Biochemist: The target is a putative phosphoglycerate mutase from Pirellulaceae, possibly just one domain of it, and the binder is a 117-residue nanobody.

Target sequence: MNTHTLQNRFYVLRHGQSTANEQSLIASSPAVAINDYGLTAAGREQVRRSIASNRDNLGTITRVVTSDFCRTRQTAEIASDLLNAPIQSARELRERFFGSWDEQSNANYQTVWDADAQDASHQLWGVESVQSVSKRMLGFLREIDLASEGKTYLFVSHGDPLQILITAFAGKDLRHHQQIRSLETAEIRSLA

Starting nanobody: EVQLVESGGGLVQTGGSLRLSCTASGSISNIKGLGWYRQVPGTQYELVAGIINTGNAHYEDSVKGRFTISRDNAKNTLYLQMNSLKPEDTGMYYCAGFDTREKKLSWGQGTQVTVSS

Structure prediction before any mutation:
Amino acid sequence: MNTHTLQNRFYVLRHGQSTANEQSLIASSPAVAINDYGLTAAGREQVRRSIASNRDNLGTITRVVTSDFCRTRQTAEIASDLLNAPIQSARELRERFFGSWDEQSNANYQTVWDADAQDASHQLWGVESVQSVSKRMLGFLREIDLASEGKTYLFVSHGDPLQILITAFAGKDLRHHQQIRSLETAEIRSLA
Amino acid sequence: EVQLVESGGGLVQTGGSLRLSCTASGSISNIKGLGWYRQVPGTQYELVAGIINTGNAHYEDSVKGRFTISRDNAKNTLYLQMNSLKPEDTGMYYCAGFDTREKKLSWGQGTQVTVSS
């Protein structure tokens, strides 16, 4: 982690409600979620409202940087149109992979999070470890931050990666990434 | 506390087969997402295969198509069928899962698999 202050401003945006959220499913693999589990009509409206209510705080956005999953691309397209900002795709912002839990009930997130609280490096069920997610999310943030100065970025991503990023950036214990208030669908939060 | 005990390891030639078993001392209904892990000495554990209560399985790429994970709830047993074994499959194999009642990781003691060329 860079110990210096960021040279740019960063906002994060969790995708709007998707059909996976509506069906209460975990949709975490690129094989499925790049093309499936897009935004619902309500999810699109959530994103529009979220952007509108945050417009003044966001100011001029240099770039909307998005996970390549369908639901995040669709969220980024809405944000890009409303904010008049170009889109960049970044695999580093992908959803945490949940292994054997992929396409299972999202009630099973709690089982994974309970295990996270015991060991941030665990890969039980084939899940991507919290440690690995932290490394790719923070590494990407640092990379973007070092490449420019005085710019403002909007990162469009998913619940777990953003919870983990915020926890890591605050210097808090990665095992407890769920102790930070959960991002709601379409919620914008300032990272720095 | 649930205890996991592995068996079925041994020495086998390249191209051979082994079947590993992991038996729980209590009901495995409290153990979510049982899996097999392996470690070559001096390296980190790597997932081999995991399975959840619905039977959905996930495999590491290098074993896909050669290994099959399964569970028998009536026998409190997790299996790993290993076919077409290669020298690089050599290692200590552990079963593990998450005890949802105790909220703790549960690991077995390991069973050695050695694949000779």

Where does the nanobody sit?

Structural biologist: On target loops spanning Phe97 to Gln104 and Asp119 to Gly126, with helical residues including Thr111, Asp114 and Ala115 between them. Numbering runs sequentially along each chain and follows no antibody scheme. All structures and binding changes here are computed, with nothing measured at the bench.

Biochemist: I'll call the best design at each point the parent sequence. Binder Lys103 in CDR3 lies against target Asp114, forms a salt bridge with it, and makes a backbone hydrogen bond to target Gln118. Would the p.Lys103Glu mutant outcompete the parent sequence?

Structural biologist: No, it is predicted to lose. Its pose is uncertain, but the substitution probably turns attraction to the target's aspartate into repulsion.

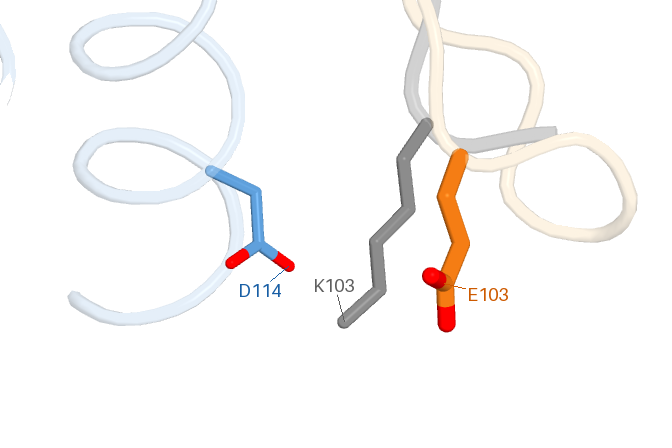
The p.Lys103Glu substitution beside target Asp114, with the old side chain gray, the new one orange and the target blue. Throughout, dashed lines are the polar contacts of just the one model drawn; a bond that most other predictions lack is treated as absent in the text.

Biochemist: Binder His58 in CDR2 rests on target Phe97, Gly99 and Ser100, with a backbone hydrogen bond to that serine. Is the binder improved by p.His58Val?

Structural biologist: It appears not; predicted binding hardly changes. Valine's contacts can't be placed reliably, though the result suggests the histidine ring is dispensable.

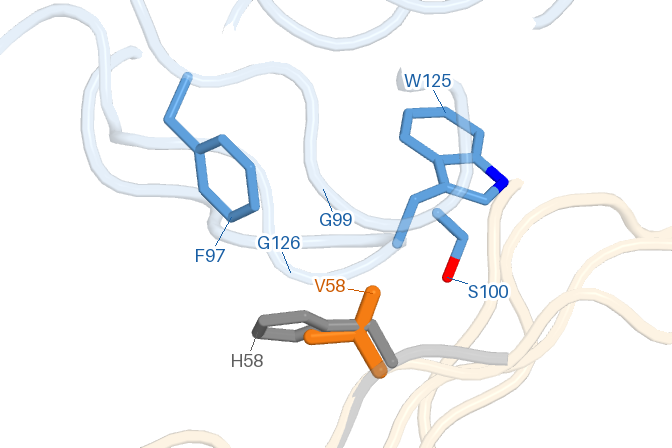
The p.His58Val substitution with target Phe97, Gly99, Ser100, Trp125 and Gly126.

Biochemist: Binder Gly33 in CDR1 makes a backbone hydrogen bond to target Trp125. I'm deciding whether to order p.Gly33Asn. Does it bind better or worse?

Structural biologist: Worse; predicted binding drops. No dependable pose emerges, but asparagine's polar amide may be poorly accommodated near the target's tryptophans.

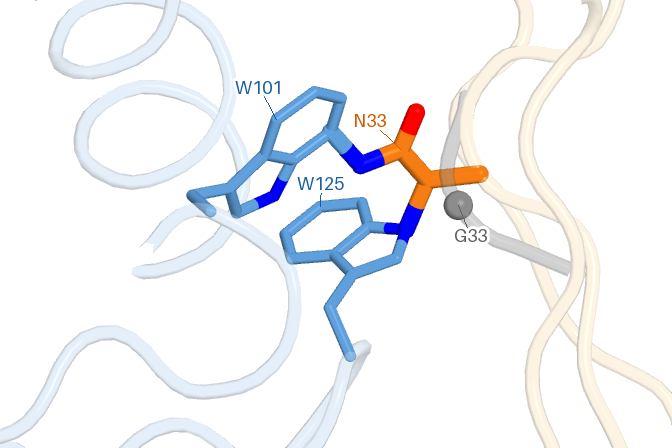
The p.Gly33Asn substitution with target Trp101 and Trp125.

Biochemist: Binder Asn56 in CDR2 hydrogen-bonds to the backbone of target Ser100. Does p.Asn56Tyr represent an improvement?

Structural biologist: No; modelled binding is neither better nor worse. The tyrosine's placement is unclear, but the original amide seems not to be essential.

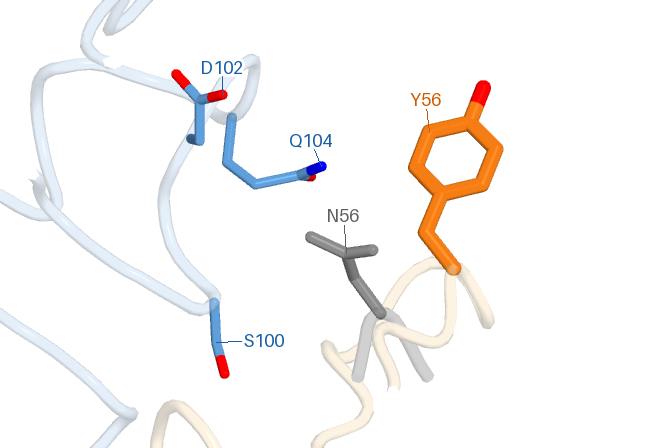
The p.Asn56Tyr substitution with target Ser100, Asp102 and Gln104.

Biochemist: Binder Ile52 in CDR2 sits against target Ser100, Trp101 and Gln104. Evaluate p.Ile52Ala: better binder, worse binder, or equivalent?

Structural biologist: A worse binder, by prediction, with no trustworthy pose. Trimming the side chain may remove packing that this particular parent sequence depends on.

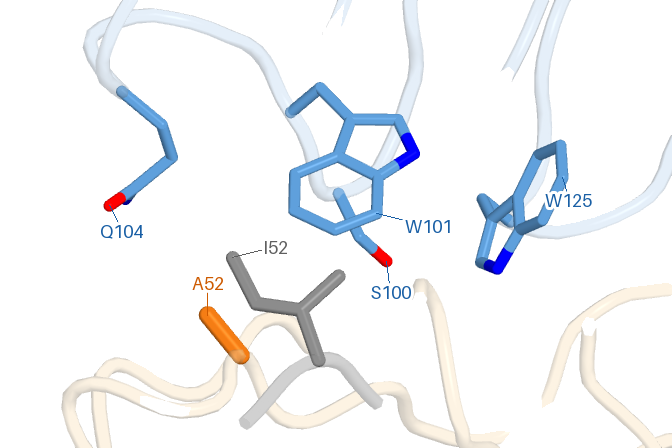
The p.Ile52Ala substitution with target Ser100, Trp101, Gln104 and Trp125.

Biochemist: Binder Phe98 in CDR3 contacts target Asp114, Ala115 and Trp125. Would the p.Phe98Tyr mutant outcompete the parent sequence?

Structural biologist: Plausibly not; they are predicted to be evenly matched. Tyrosine meets target Thr111, Asp114 and Trp125, and hydrogen-bonds to the aspartate. Binder Lys32 gains a hydrogen bond to target Asn108, and binder Trp107 reaches target Leu124. However, binder His58 loses its backbone bond to target Ser100, and binder Lys103 its packing against target Asp114. The gains and losses may cancel.

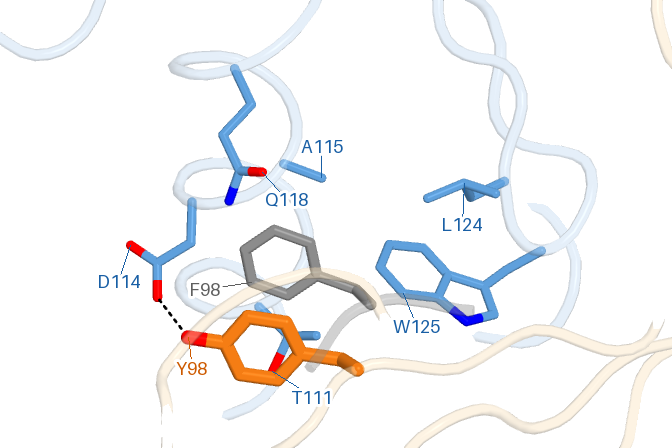
The p.Phe98Tyr substitution with target residues including Thr111, Asp114 and Trp125.

Biochemist: Is the binder improved by p.Phe98Met, replacing that same ring between the target's helix and Trp125?

Structural biologist: It appears not; computed binding worsens. The new contacts are uncertain, but a flexible methionine probably can't supply the flat surface that phenylalanine and tyrosine share.

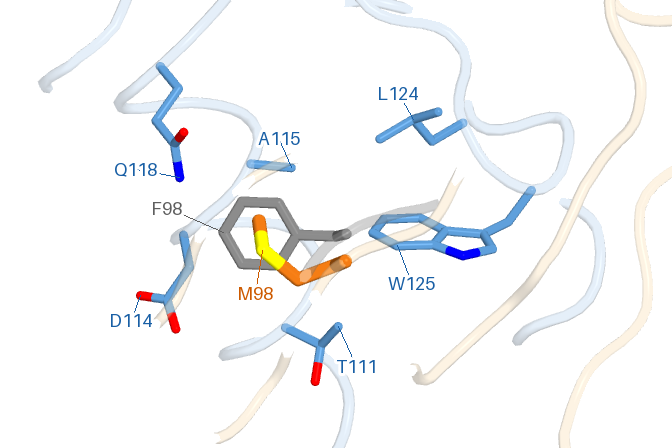
The p.Phe98Met substitution with target residues including Asp114, Ala115 and Trp125.

Biochemist: Binder Lys32 in CDR1 leans on target Thr111 and makes a backbone hydrogen bond to target Trp125. If I order p.Lys32Ile, should I expect better or worse binding?

Structural biologist: Worse; binding is expected to drop. Without a reliable pose, I can only suggest that this parent sequence benefits from lysine's reach toward the target's helix.

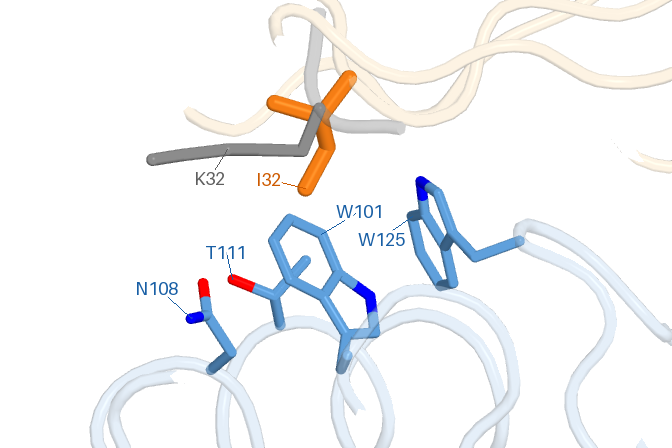
The p.Lys32Ile substitution with target Trp101, Asn108, Thr111 and Trp125.

Biochemist: Binder Ala96 in CDR3 only grazes target Leu124. Does p.Ala96Trp represent an improvement?

Structural biologist: No, a predicted regression. The mutant has no well-defined placement, and tryptophan may simply be too large for the space.

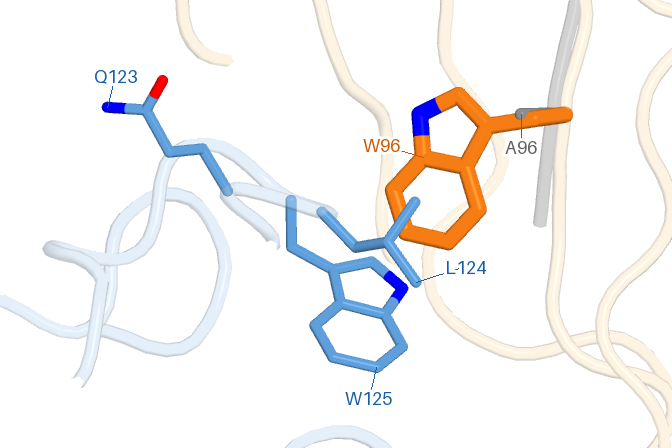
The p.Ala96Trp mutant laid onto the parent sequence's pose, with target Gln123, Leu124 and Trp125.

Biochemist: Binder Thr100 in CDR3 just brushes target Thr111. Is p.Thr100Ser better, worse or equivalent?

Structural biologist: Equivalent, as modelled. Serine keeps no consistent contact with the target, so threonine's extra methyl group probably contributes little. The starting nanobody is still the parent sequence.

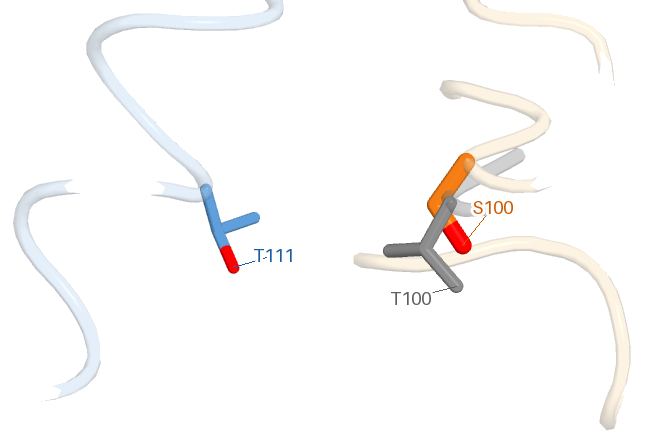
The p.Thr100Ser substitution with target Thr111.

Biochemist: Binder Leu34 in CDR1 has only a glancing contact with target Trp125. Would the p.Leu34Ser mutant outcompete the parent sequence?

Structural biologist: Yes, the prediction is that it would, and it becomes the parent sequence. Serine also only skims target Trp125, so the contacts don't explain the gain. A small polar residue might let CDR1 settle differently.

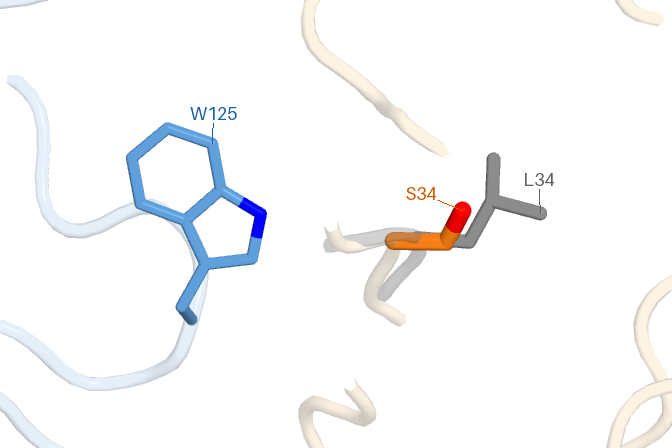
The p.Leu34Ser substitution with target Trp125.

Biochemist: With Ser34 in the binder, its Lys32 still touches target Thr111 and bonds through the backbone to target Trp125. Is this binder improved by p.Lys32Ile?

Structural biologist: It appears not; predicted binding stays level, so lysine remains. Isoleucine keeps the backbone bond and lies against target Trp101 instead of Thr111. That exchange may compensate in this background, although the same substitution is unfavorable in the starting nanobody.

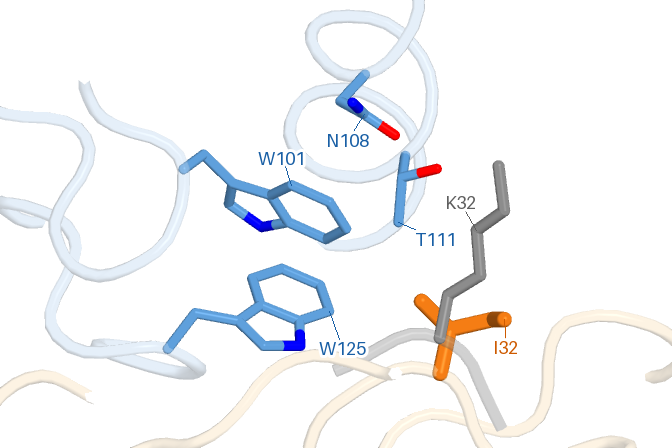
The p.Lys32Ile substitution with target Trp101, Asn108, Thr111 and Trp125.

Biochemist: Binder Ile51 in CDR2 lightly touches target Ser100 and Trp125. I'm considering ordering p.Ile51Leu. Does it bind better or worse?

Structural biologist: Worse; computed binding falls. Leucine retains only the faint contact with target Ser100. Such marginal contacts explain little, but isoleucine's branching near the backbone may help support the binder's strand.

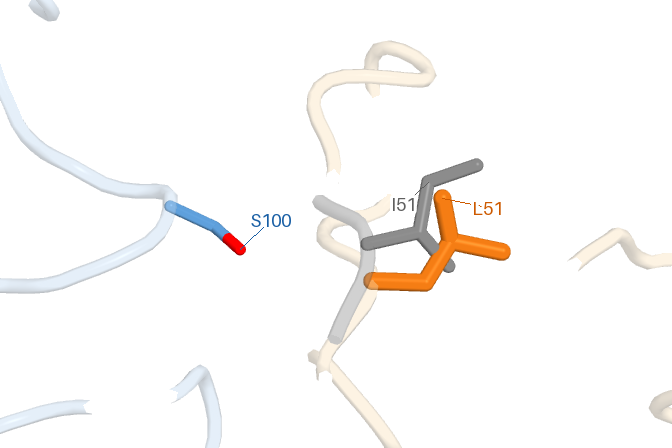
The p.Ile51Leu substitution with target Ser100.

Biochemist: Binder Phe98 still rests against target Asp114, Ala115 and Trp125. Does p.Phe98Ile represent an improvement?

Structural biologist: No, a large predicted regression, with no dependable pose. Taken with the methionine and tyrosine mutants, this suggests the position needs an aromatic ring and that hydrophobicity alone is insufficient.

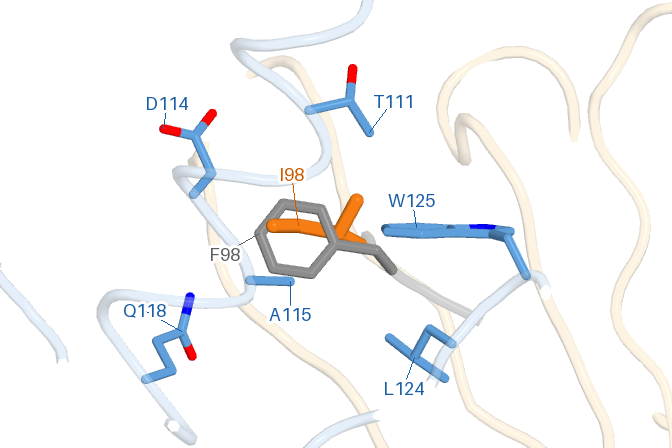
The p.Phe98Ile substitution with target residues including Asp114, Ala115 and Trp125.

Biochemist: Binder Ile52 now contacts target Ser100, Trp101, Gln104 and Trp125. Evaluate p.Ile52Ala in this parent sequence: better, worse or equivalent?

Structural biologist: A better binder, by prediction, so alanine joins Ser34 in the parent sequence. It still meets target Ser100 and Trp101, while binder His58 loses its backbone bond to target Ser100. Lost contacts don't account for a gain. Only p.Leu34Ser distinguishes this from the earlier alanine mutant, so perhaps it permits a fit in which less bulk at binder position 52 helps.

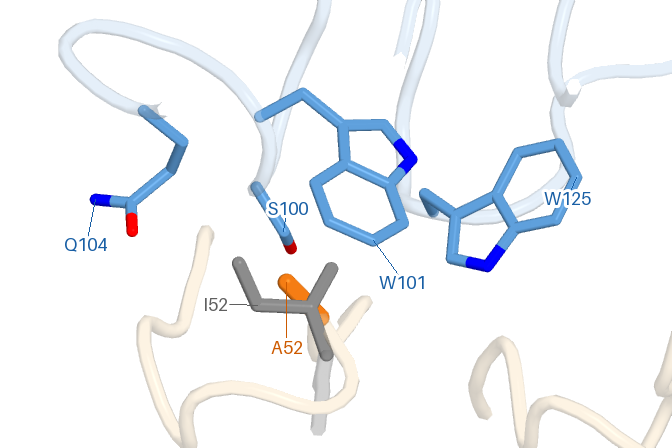
The p.Ile52Ala substitution with target Ser100, Trp101, Gln104 and Trp125.

Biochemist: Binder Gly33 now only grazes target Trp125. Would the p.Gly33Ile mutant outcompete the parent sequence?

Structural biologist: Yes, by a wide predicted margin, and the substitution is kept. Isoleucine makes a backbone hydrogen bond to target Trp125. Binder Ser34 and framework Tyr37 both gain hydrogen bonds to that tryptophan's backbone, with Tyr37 giving up its bond to the backbone of target Leu124. Binder Asn53 also comes to rest on target Trp101. The benefit looks indirect: isoleucine favors an extended backbone more than glycine or asparagine does, which may align its neighbors. The asparagine mutant has a different parent sequence, though, so that comparison is imperfect.

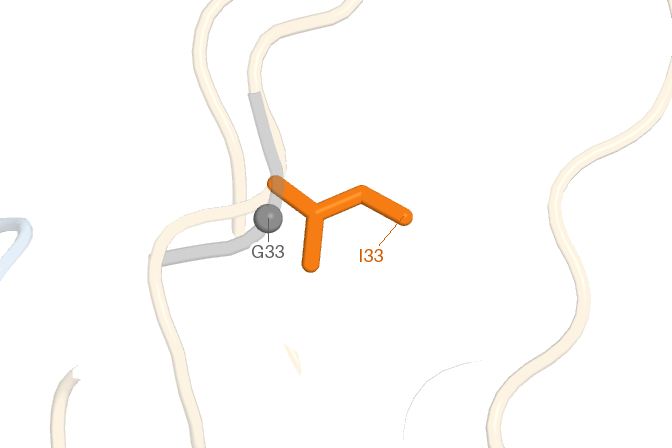
The p.Gly33Ile substitution, with no target residue near enough to be drawn.

Biochemist: Which design is best overall?

Structural biologist: The one carrying p.Gly33Ile, p.Leu34Ser and p.Ile52Ala. It is predicted to bind far better than the starting nanobody, and its interface is modelled with confidence.

Final nanobody: EVQLVESGGGLVQTGGSLRLSCTASGSISNIKISGWYRQVPGTQYELVAGIANTGNAHYEDSVKGRFTISRDNAKNTLYLQMNSLKPEDTGMYYCAGFDTREKKLSWGQGTQVTVSS

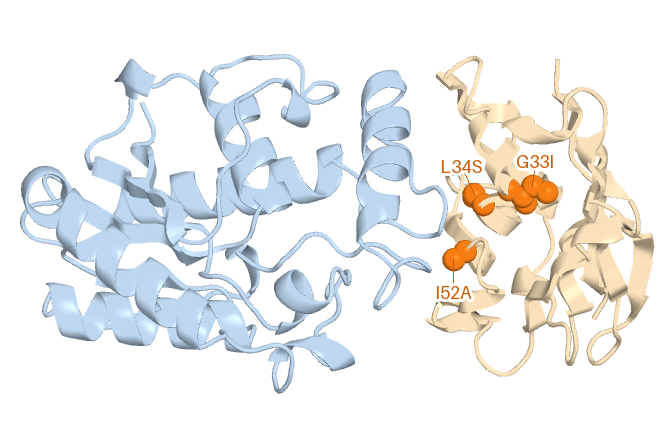
The whole final complex, with the target pale blue, the binder pale orange and the side chains that differ from the start as orange spheres.

Biochemist: So what does this target want from a binder?

Structural biologist: The predictions favor hydrogen bonding to the target loop around Trp125. On the binder, that means a branched Ile33 bonding through its backbone, with the hydroxyls of Ser34 and Tyr37 alongside. They also favor an aromatic ring at binder position 98, between the target's helix and Trp125, and a positive Lys103 facing target Asp114. Against target Ser100 and Trp101, a small Ala52 is preferred once the binder has Ser34. Binder positions 56, 58 and 100 tolerate the substitutions tried, without predicted gain.

In the binder, the predictions argue against a negative charge at 103, methionine or isoleucine at 98, tryptophan's bulk at 96, asparagine at 33 and leucine at 51. They also favor revisiting a substitution after nearby residues change, since the outcomes at binder positions 32 and 52 depend on what occupies position 34.